The site on this acyl-CoA thioesterase from Nocardiaceae posed a problem of mixed chemistry. Acidic side chains lay among small aliphatic ones, across helices, strands and loops. A carboxylate gives up water reluctantly unless a hydrogen bond or counter-charge replaces it, whereas an aliphatic patch calls for a nonpolar partner of matching shape. The binder, a nanobody, had to meet both demands within one footprint.

Target sequence: MTLSHRPTRAGSIVTETHVPAYLALELATTAFAEALPDLTGGMFEGEDVVIAHLEASFGRELLVGDVDVDVALRKIGRTSLEIEVTIEQTDHPAGPIRFRFVLVHVVNGRSATIPSELREVLEKLVN

Starting nanobody: QVQLVESGGGLVQAGGSLRLSCAVSGRTVGSLAMGWFRQAPGKEREFVATINGDGSRTLYADSVKGRFTISRDTAKNMVFLQMNSLKIEDTALYYCAVSKRIGLRGAYKEEQYVYWGQGTQVTVSS

Structure prediction before any mutation:
Amino acid sequence: MTLSHRPTRAGSIVTETHVPAYLALELATTAFAEALPDLTGGMFEGEDVVIAHLEASFGRELLVGDVDVDVALRKIGRTSLEIEVTIEQTDHPAGPIRFRFVLVHVVNGRSATIPSELREVLEKLVN
Amino acid sequence: QVQLVESGGGLVQAGGSLRLSCAVSGRTVGSLAMGWFRQAPGKEREFVATINGDGSRTLYADSVKGRFTISRDTAKNMVFLQMNSLKIEDTALYYCAVSKRIGLRGAYKEEQYVYWGQGTQVTVSS
């Protein structure tokens, strides 16, 4: 995966070398949305969850370039999943950028339990 | 349930080549990293190679760099290990495994892997 930049919603362009934090968040959400079906054995996709909580930790400024992205399941609640997305930049060890997402299962706009069959699959994947 | 089936092992003379295959069935794991480990008689199981979810990144044990190549076919849920210039020291039971992660963080550690095959024997003779 690659961190890149584009014009902001206000039309300004970020610097050639530095990437605003909101673009790293965009990459992180894309990464977990793409991983979610494989992590859940096809039982959940992006529309089956909402983000209820987000924390982010940044080590240093983000640079344009290739990154290593990792997605890991950290915890399983009654209605929720905690997923960590880690973004590292190769050959520039500024420390990883970490996003912790709390995703809540939703059905018809309301929170719902994690089905027991899915819970059994997910428990094998918890890091 | 997820099952991993290795194939392609066998007897080969030193300097020869083998290609191992691993098929994953039961569900798709296409974005999860996958790896190969091996265990020689009387030794601990050791890391050989890993490939990330989209196949863009690989990591190899120093002992196999330049001789072994890991690859994957995401559409078919398969991972491969091309083994060239085989040495007697490569004799082992070879296991494929599916990582808990998309990326290669901690890929050399056995605890990072959730599903394991039963292994395929590779024997290199002089």
């Amino acid at each position: 995966m690659t961190l890149s930049h584009r014009p902001t919603r206000a039309g300004s362009i970020v610097t050639e070398t530095h990437v605003p934090a909101y673009l790293a968040l965009e990459l992180a959400t894309t990464a977990f949305a793409e991983a979610l079906p494989d992590l859940t054995g096809g039982m959940f996709e992006g529309e089956d969850v909402v983000i209820a909580h987000l924390e982010a930790s940044f080590g240093r400024e983000l640079l344009v370039g290739d990154v290593d992205v990792d997605v890991a399941l950290r915890k399983i609640g009654r209605t929720s999943l905690e997923i960590e997305v880690t973004i590292e930049q190769t050959d520039h060890p500024a420390g990883p950028i970490r996003f912790r997402f709390v995703l809540v299962h939703v059905v018809n706009g309301r929170s719902a339990t994690i089905p027991s069959e899915l819970r059994e699959v997910l428990e094998k994947l918890v890091n | 349930q997820v099952q991993l089936v290795e194939s392609g092992g066998g007897l080969v003379q030193a300097g020869g080549s083998l290609r191992l295959s691993c098929a994953v069935s039961g569900r798709t794991v296409g974005s999860l990293a996958m790896g190969w480990f091996r265990q020689a008689p009387g030794k601990e199981r050791e890391f050989v190679a890993t490939i990330n979810g989209d196949g863009s990144r690989t990591l190899y044990a120093d002992s196999v760099k330049g001789r072994f190549t890991i690859s994957r076919d995401t559409a078919k849920n398969m991972v491969f290990l091309q083994m060239n210039s085989l040495k007697i020291e490569d004799t082992a039971l070879y296991y494929c495994a599916v990582s808990k992660r998309i990326g290669l963080r901690g890929a050399y550690k056995e605890e990072q892997y959730v599903y394991w095959g039963q292994g395929t024997q590779v024997t290199v003779s002089s």

Numbering runs sequentially along each chain and follows no antibody scheme. All structures were computed, and each change in binding reflects a model's rating of the interface, with nothing measured.

At the outset, the nanobody's CDR1 met target D38 and G41, its CDR2 paired with target D68, and its CDR3 reached the strand around target D70 and the C-terminal residues K124 to N127. Each round was built on and compared with the baseline, the best design up to that point.

## Round 1: T28N

T28N left predicted binding essentially unchanged, and the baseline stood. The CDR1 threonine had donated a hydrogen bond to target D38, whereas asparagine only grazed that residue. Since the loss cost nothing evident, this bond appeared dispensable.

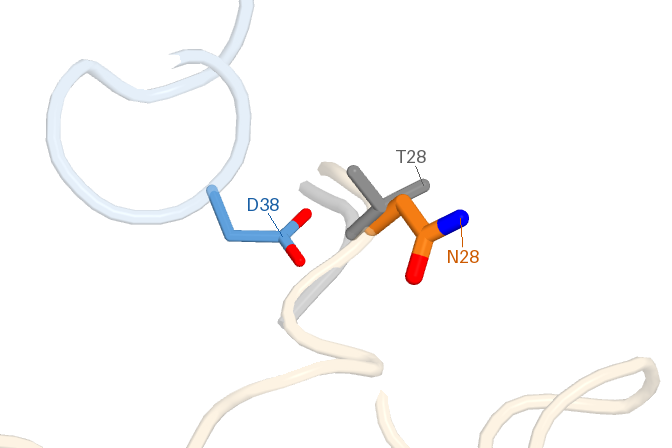
T28N beside target D38, with the old side chain in gray, the new one in orange and target residues in blue. Each close-up shows one of several predicted models, with close polar atoms joined by dashes; the text counts only contacts that most of the models share.

## Round 2: L32Y

L32Y was predicted to diminish binding and was dropped. The CDR1 leucine had made only glancing contact with target L39, and with tyrosine the complex could not be modelled reliably. A rigid ring may have been too large for the space beside the target helix.

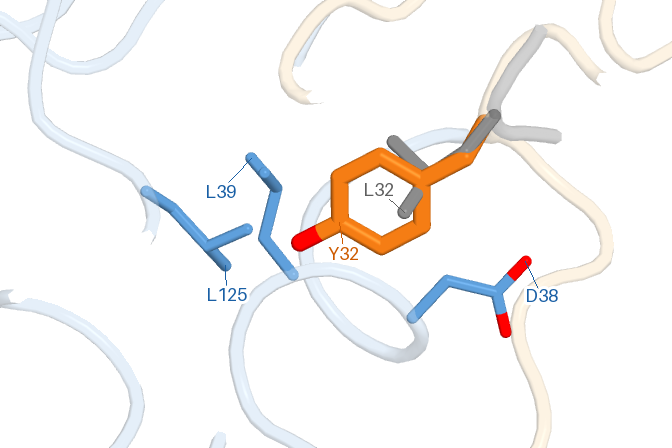
L32Y with target D38, L39 and L125.

## Round 3: S31I

The predicted effect of S31I was negative, so serine stayed. This CDR1 residue had rested against target D38 and hydrogen-bonded to it through both backbone and side chain. The isoleucine variant had no dependable binding mode, plausibly because it offered the carboxylate a hydrocarbon in place of a hydroxyl.

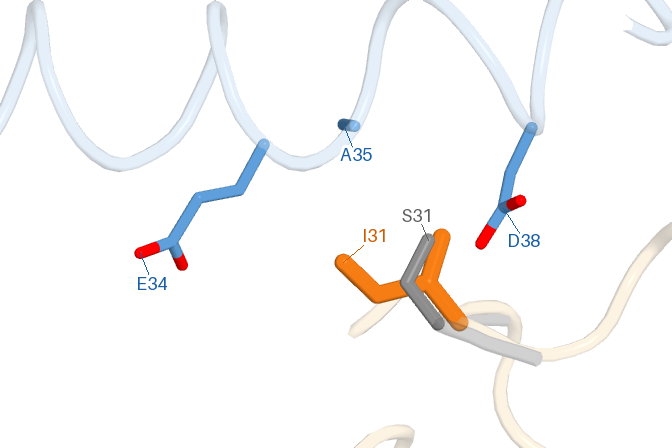
S31I with target E34, A35 and D38.

## Round 4: T28I and S31D

With T28I and S31D together, the modelled interface deteriorated, and neither was kept. Both original CDR1 hydroxyls had bonded to target D38, and without them the nanobody's placement became uncertain. Isoleucine cannot donate a side-chain hydrogen bond and aspartate would be expected to repel D38, but their separate costs were unresolved.

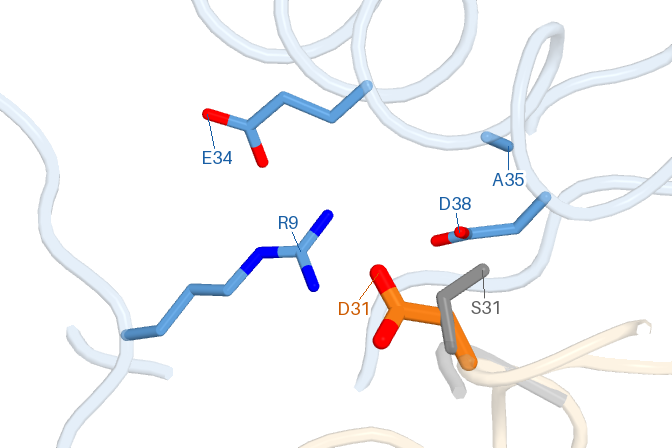
S31D with target R9, E34, A35 and D38.

## Round 5: R101S and I102V

R101S and I102V, both in CDR3, were predicted to boost binding greatly, and the pair became the baseline. Binder R101 had lain against target D70 and A72, forming a salt bridge with D70 while sitting close to the like charge of target R74. Serine kept only the A72 contact.

Binder I102 had touched target A35 and V71. Valine stayed against V71, formed a backbone-to-backbone hydrogen bond with it, and bonded through its backbone to target D70. Elsewhere, the backbone of binder G30 gained a bond to target D38, and binder Y115 met target L125. A side chain shorter by one carbon may have let the loop approach the strand more closely, although this round alone could not apportion the credit.

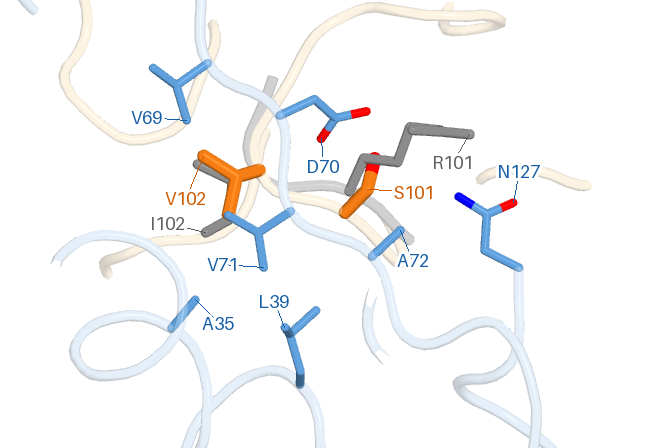
R101S and I102V with target A35, D70, V71 and A72.

## Round 6: R57K and V114G

Combining R57K with V114G made no appreciable difference to the score, and the baseline was retained. In CDR2, lysine reproduced arginine's packing and salt bridge with target D68, suggesting that either cation could serve. In CDR3, glycine gave up most of valine's contact with target K124 and L125. Binder Y115 gained contact with K124, perhaps in compensation, while binder R27 lost its hydrogen bond to the backbone of target G41.

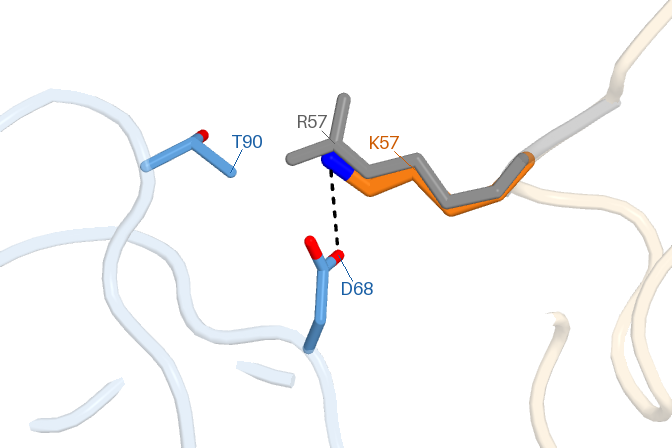
R57K with target D68 and T90.

## Round 7: G103I

Predicted affinity was far lower with G103I, which was discarded. The CDR3 glycine had hydrogen-bonded through its backbone to target D70, and the mutant yielded no trustworthy arrangement. A branched side chain probably obstructed the close approach that this bond required.

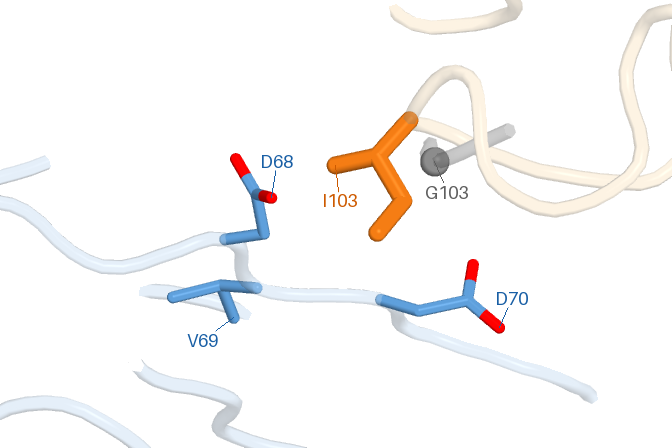
G103I with target D68, V69 and D70.

## Round 8: R57N and Y115R

The pair R57N and Y115R was far inferior by the score and was set aside. Binder R57 had formed a salt bridge with target D68, and binder Y115 had leaned on target L125. Neither contact could be followed in the poorly defined mutant complex. Losing the cation that lysine had preserved was a plausible cause, but so was placing a charge beside a leucine.

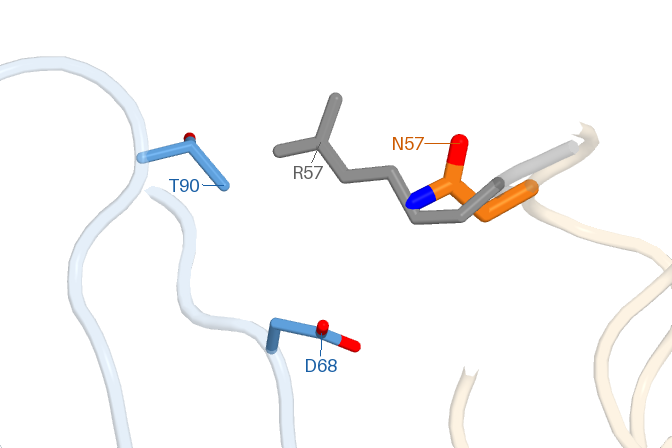
R57N with target D68 and T90.

## Round 9: G103W

G103W had a strongly negative predicted effect, and glycine remained. Where the binder's backbone had bonded to target D70, the model no longer settled on a binding geometry. The large indole, like isoleucine before it, presumably found no room against the strand.

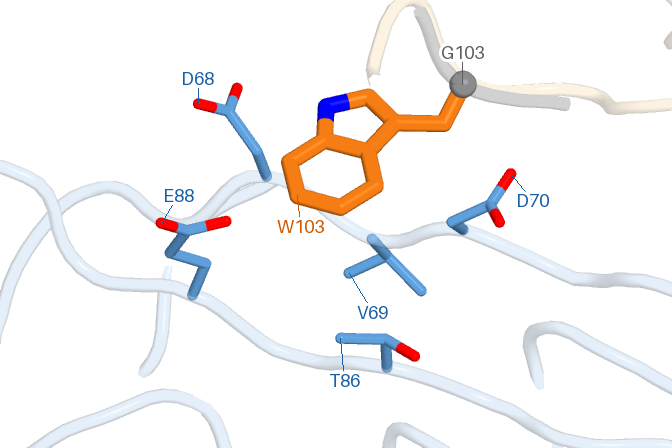
G103W with target D68, V69, D70, T86 and E88.

## Round 10: T28D

T28D was predicted to diminish binding sharply and was not adopted. In this baseline the threonine only brushed target D38, yet aspartate left the whole complex ill defined. Because asparagine, similar in size but neutral, had been tolerated earlier, repulsion between carboxylates was the likeliest explanation.

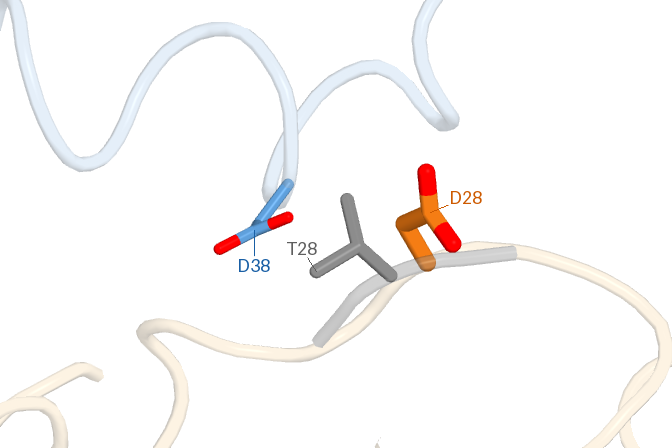
T28D beside target D38.

## Round 11: G103S

The modelled interface deteriorated severely with G103S, leaving the baseline in place. Even this small side chain gave no credible docking in place of glycine's backbone bond to target D70. Taken with isoleucine and tryptophan, the result suggested either no space beyond the alpha carbon or a backbone conformation that only glycine adopts comfortably.

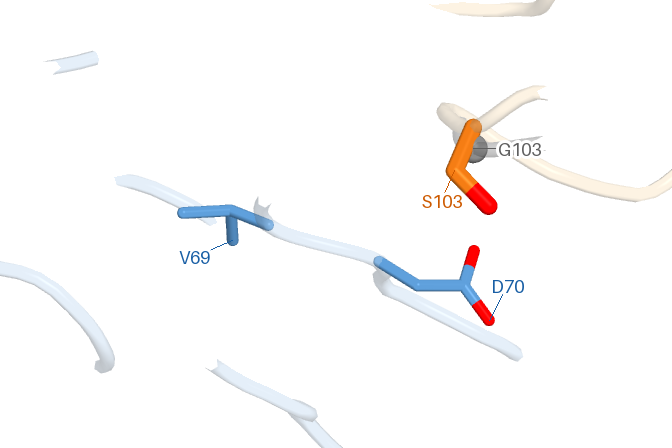
G103S with target V69 and D70.

## Round 12: L32F

L32F lowered predicted affinity and was not carried forward. Leucine by now lay against target D38 and L39, and phenylalanine kept both contacts while also reaching target L125. Binder S31 gained contact with D38, and binder R27 left target G41 to bond with the D38 backbone. Binder Y115 lost its contact with L125. The ring thus seemed to win surface by disturbing its neighbors, consistent with the poor showing of tyrosine.

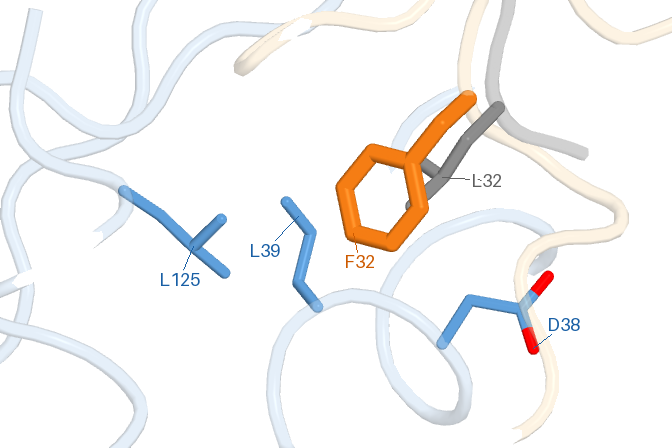
L32F with target D38, L39 and L125.

## Round 13: S101R

The predicted effect of S101R was positive, and this reversion became the baseline. Serine had touched only target A72, whereas arginine also lay along target D70 and restored the salt bridge. That pairing apparently outweighed the nearby positive charge of target R74, along with the loss of binder V102's backbone bond to D70 and binder Y115's contact with target L125.

The design now differed from the start by I102V alone. The large predicted gain of round 5 could therefore be assigned to valine, with serine having been a handicap.

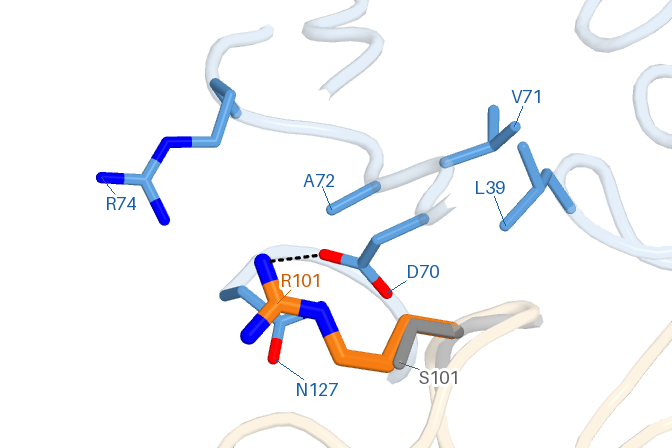
S101R with target D70, V71, A72 and R74.

## Round 14: S31T

S31T was superior by the score and entered the baseline. Like serine, threonine touched target A35 and bonded to target D38 through both backbone and side chain. Binder R27 gained contact with target G42, while binder T28 lost a hydrogen bond to D38. These shifts did not clearly explain the gain. The added methyl may have steadied the loop while preserving the hydroxyl that isoleucine lacked.

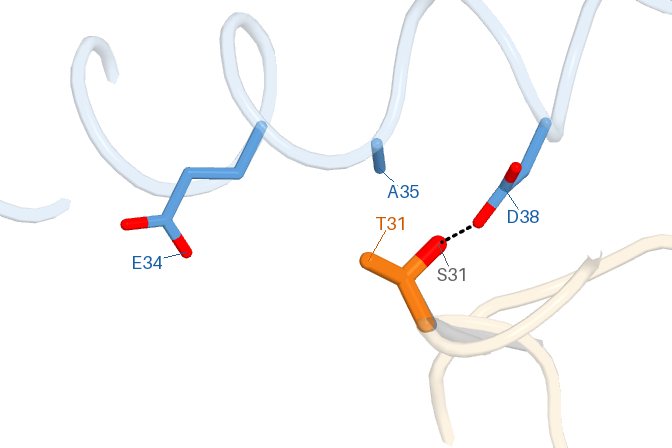
S31T with target E34, A35 and D38.

## Round 15: K100F and V102W

Together, K100F and V102W made predicted affinity much lower, and both were dropped. Binder K100 had rested on target L125 and N127 and donated a hydrogen bond to the backbone of target V126, while binder V102 had paired with target V71. With two aromatics in CDR3, no reliable complex emerged. Either the missing lysine donor or crowding at the strand could have been responsible.

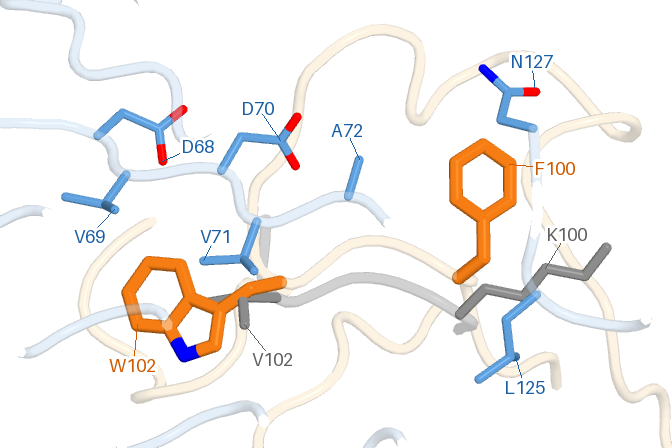
K100F and V102W with target D70, V71, L125 and N127.

## Round 16: T28S and D54S

The predicted effect of T28S with D54S was neutral, so the baseline did not change. Serine at binder position 28 skimmed target D38 much as threonine had. In CDR2, D54 had only a marginal contact with target M1, and its replacement had no persistent partner. The backbone of binder R105 gained a hydrogen bond to target D70 without evident benefit. Both mutated side chains appeared peripheral.

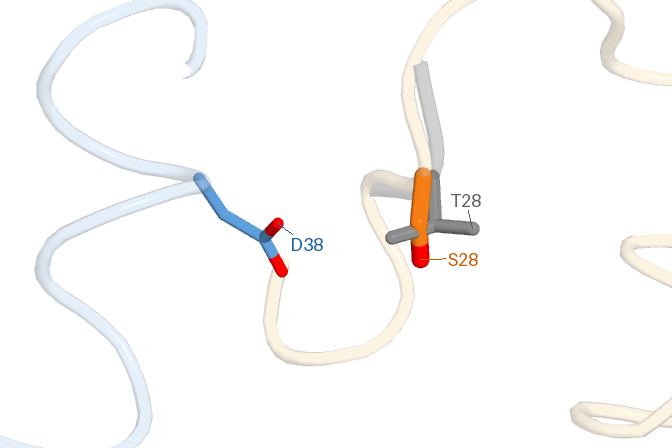
T28S beside target D38.

## Round 17: Y115I

With Y115I the modelled interface deteriorated, and tyrosine was retained. This CDR3 residue had lightly touched target G41 and L125, whereas isoleucine made no lasting contact with the target. Binder R101 gained contact with target N127. Such slight contacts explained the decline poorly, though the ring may have helped support the loop.

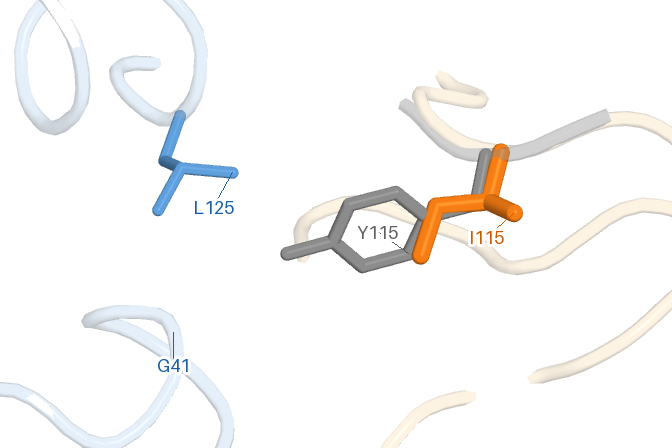
Y115I with target G41 and L125.

## Round 18: V102F

V102F was predicted to diminish binding greatly and was discarded. Valine had fitted against target V71 and shared a backbone hydrogen bond with it, but the phenylalanine variant could not be placed with confidence. Valine's advantage over both isoleucine and phenylalanine pointed to a tight size limit, which could also account for the result with tryptophan.

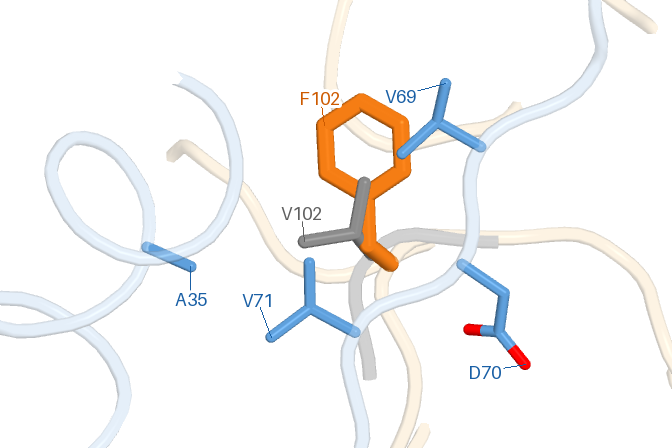
V102F with target A35, V69, D70 and V71.

## The resulting design

The best design was the baseline from round 14, which differed from the start by S31T and I102V. It was far superior to the start by the score, and its interface was modelled with confidence.

Final nanobody: QVQLVESGGGLVQAGGSLRLSCAVSGRTVGTLAMGWFRQAPGKEREFVATINGDGSRTLYADSVKGRFTISRDTAKNMVFLQMNSLKIEDTALYYCAVSKRVGLRGAYKEEQYVYWGQGTQVTVSS

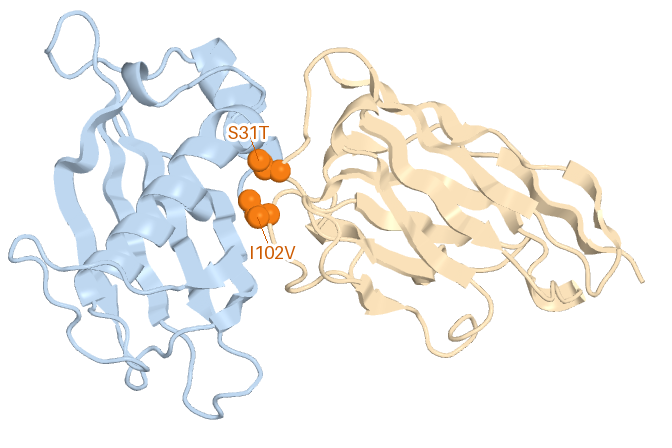
The final complex, with the target in pale blue, the binder in pale orange and side chains that differ from the start as orange spheres.

## What the target asked of a binder

The predictions favored a close backbone approach to the target strand at D70 and V71. This called for compact valine at binder position 102 and glycine at 103, preceded by arginine at 101 to pair with D70. At the target helix, they favored a small hydroxyl-bearing residue at binder position 31, preferably threonine, bonded to D38, and leucine at 32 against D38 and L39.

Around this core, the modelled interface used a cation at binder position 57 for target D68, and binder R105 bonded to target E84 and T86. Binder K100, Q112 and V114 held the target's C-terminal residues. None of these was varied alone, so their individual requirements remained less certain. Tyrosine was preferred to isoleucine at binder position 115, while position 28 accepted small, neutral polar residues.

The predictions disfavored acidic side chains near target D38, isoleucine in place of the hydroxyl at binder position 31, aromatic rings at 32 or 102, and every replacement tried for glycine 103.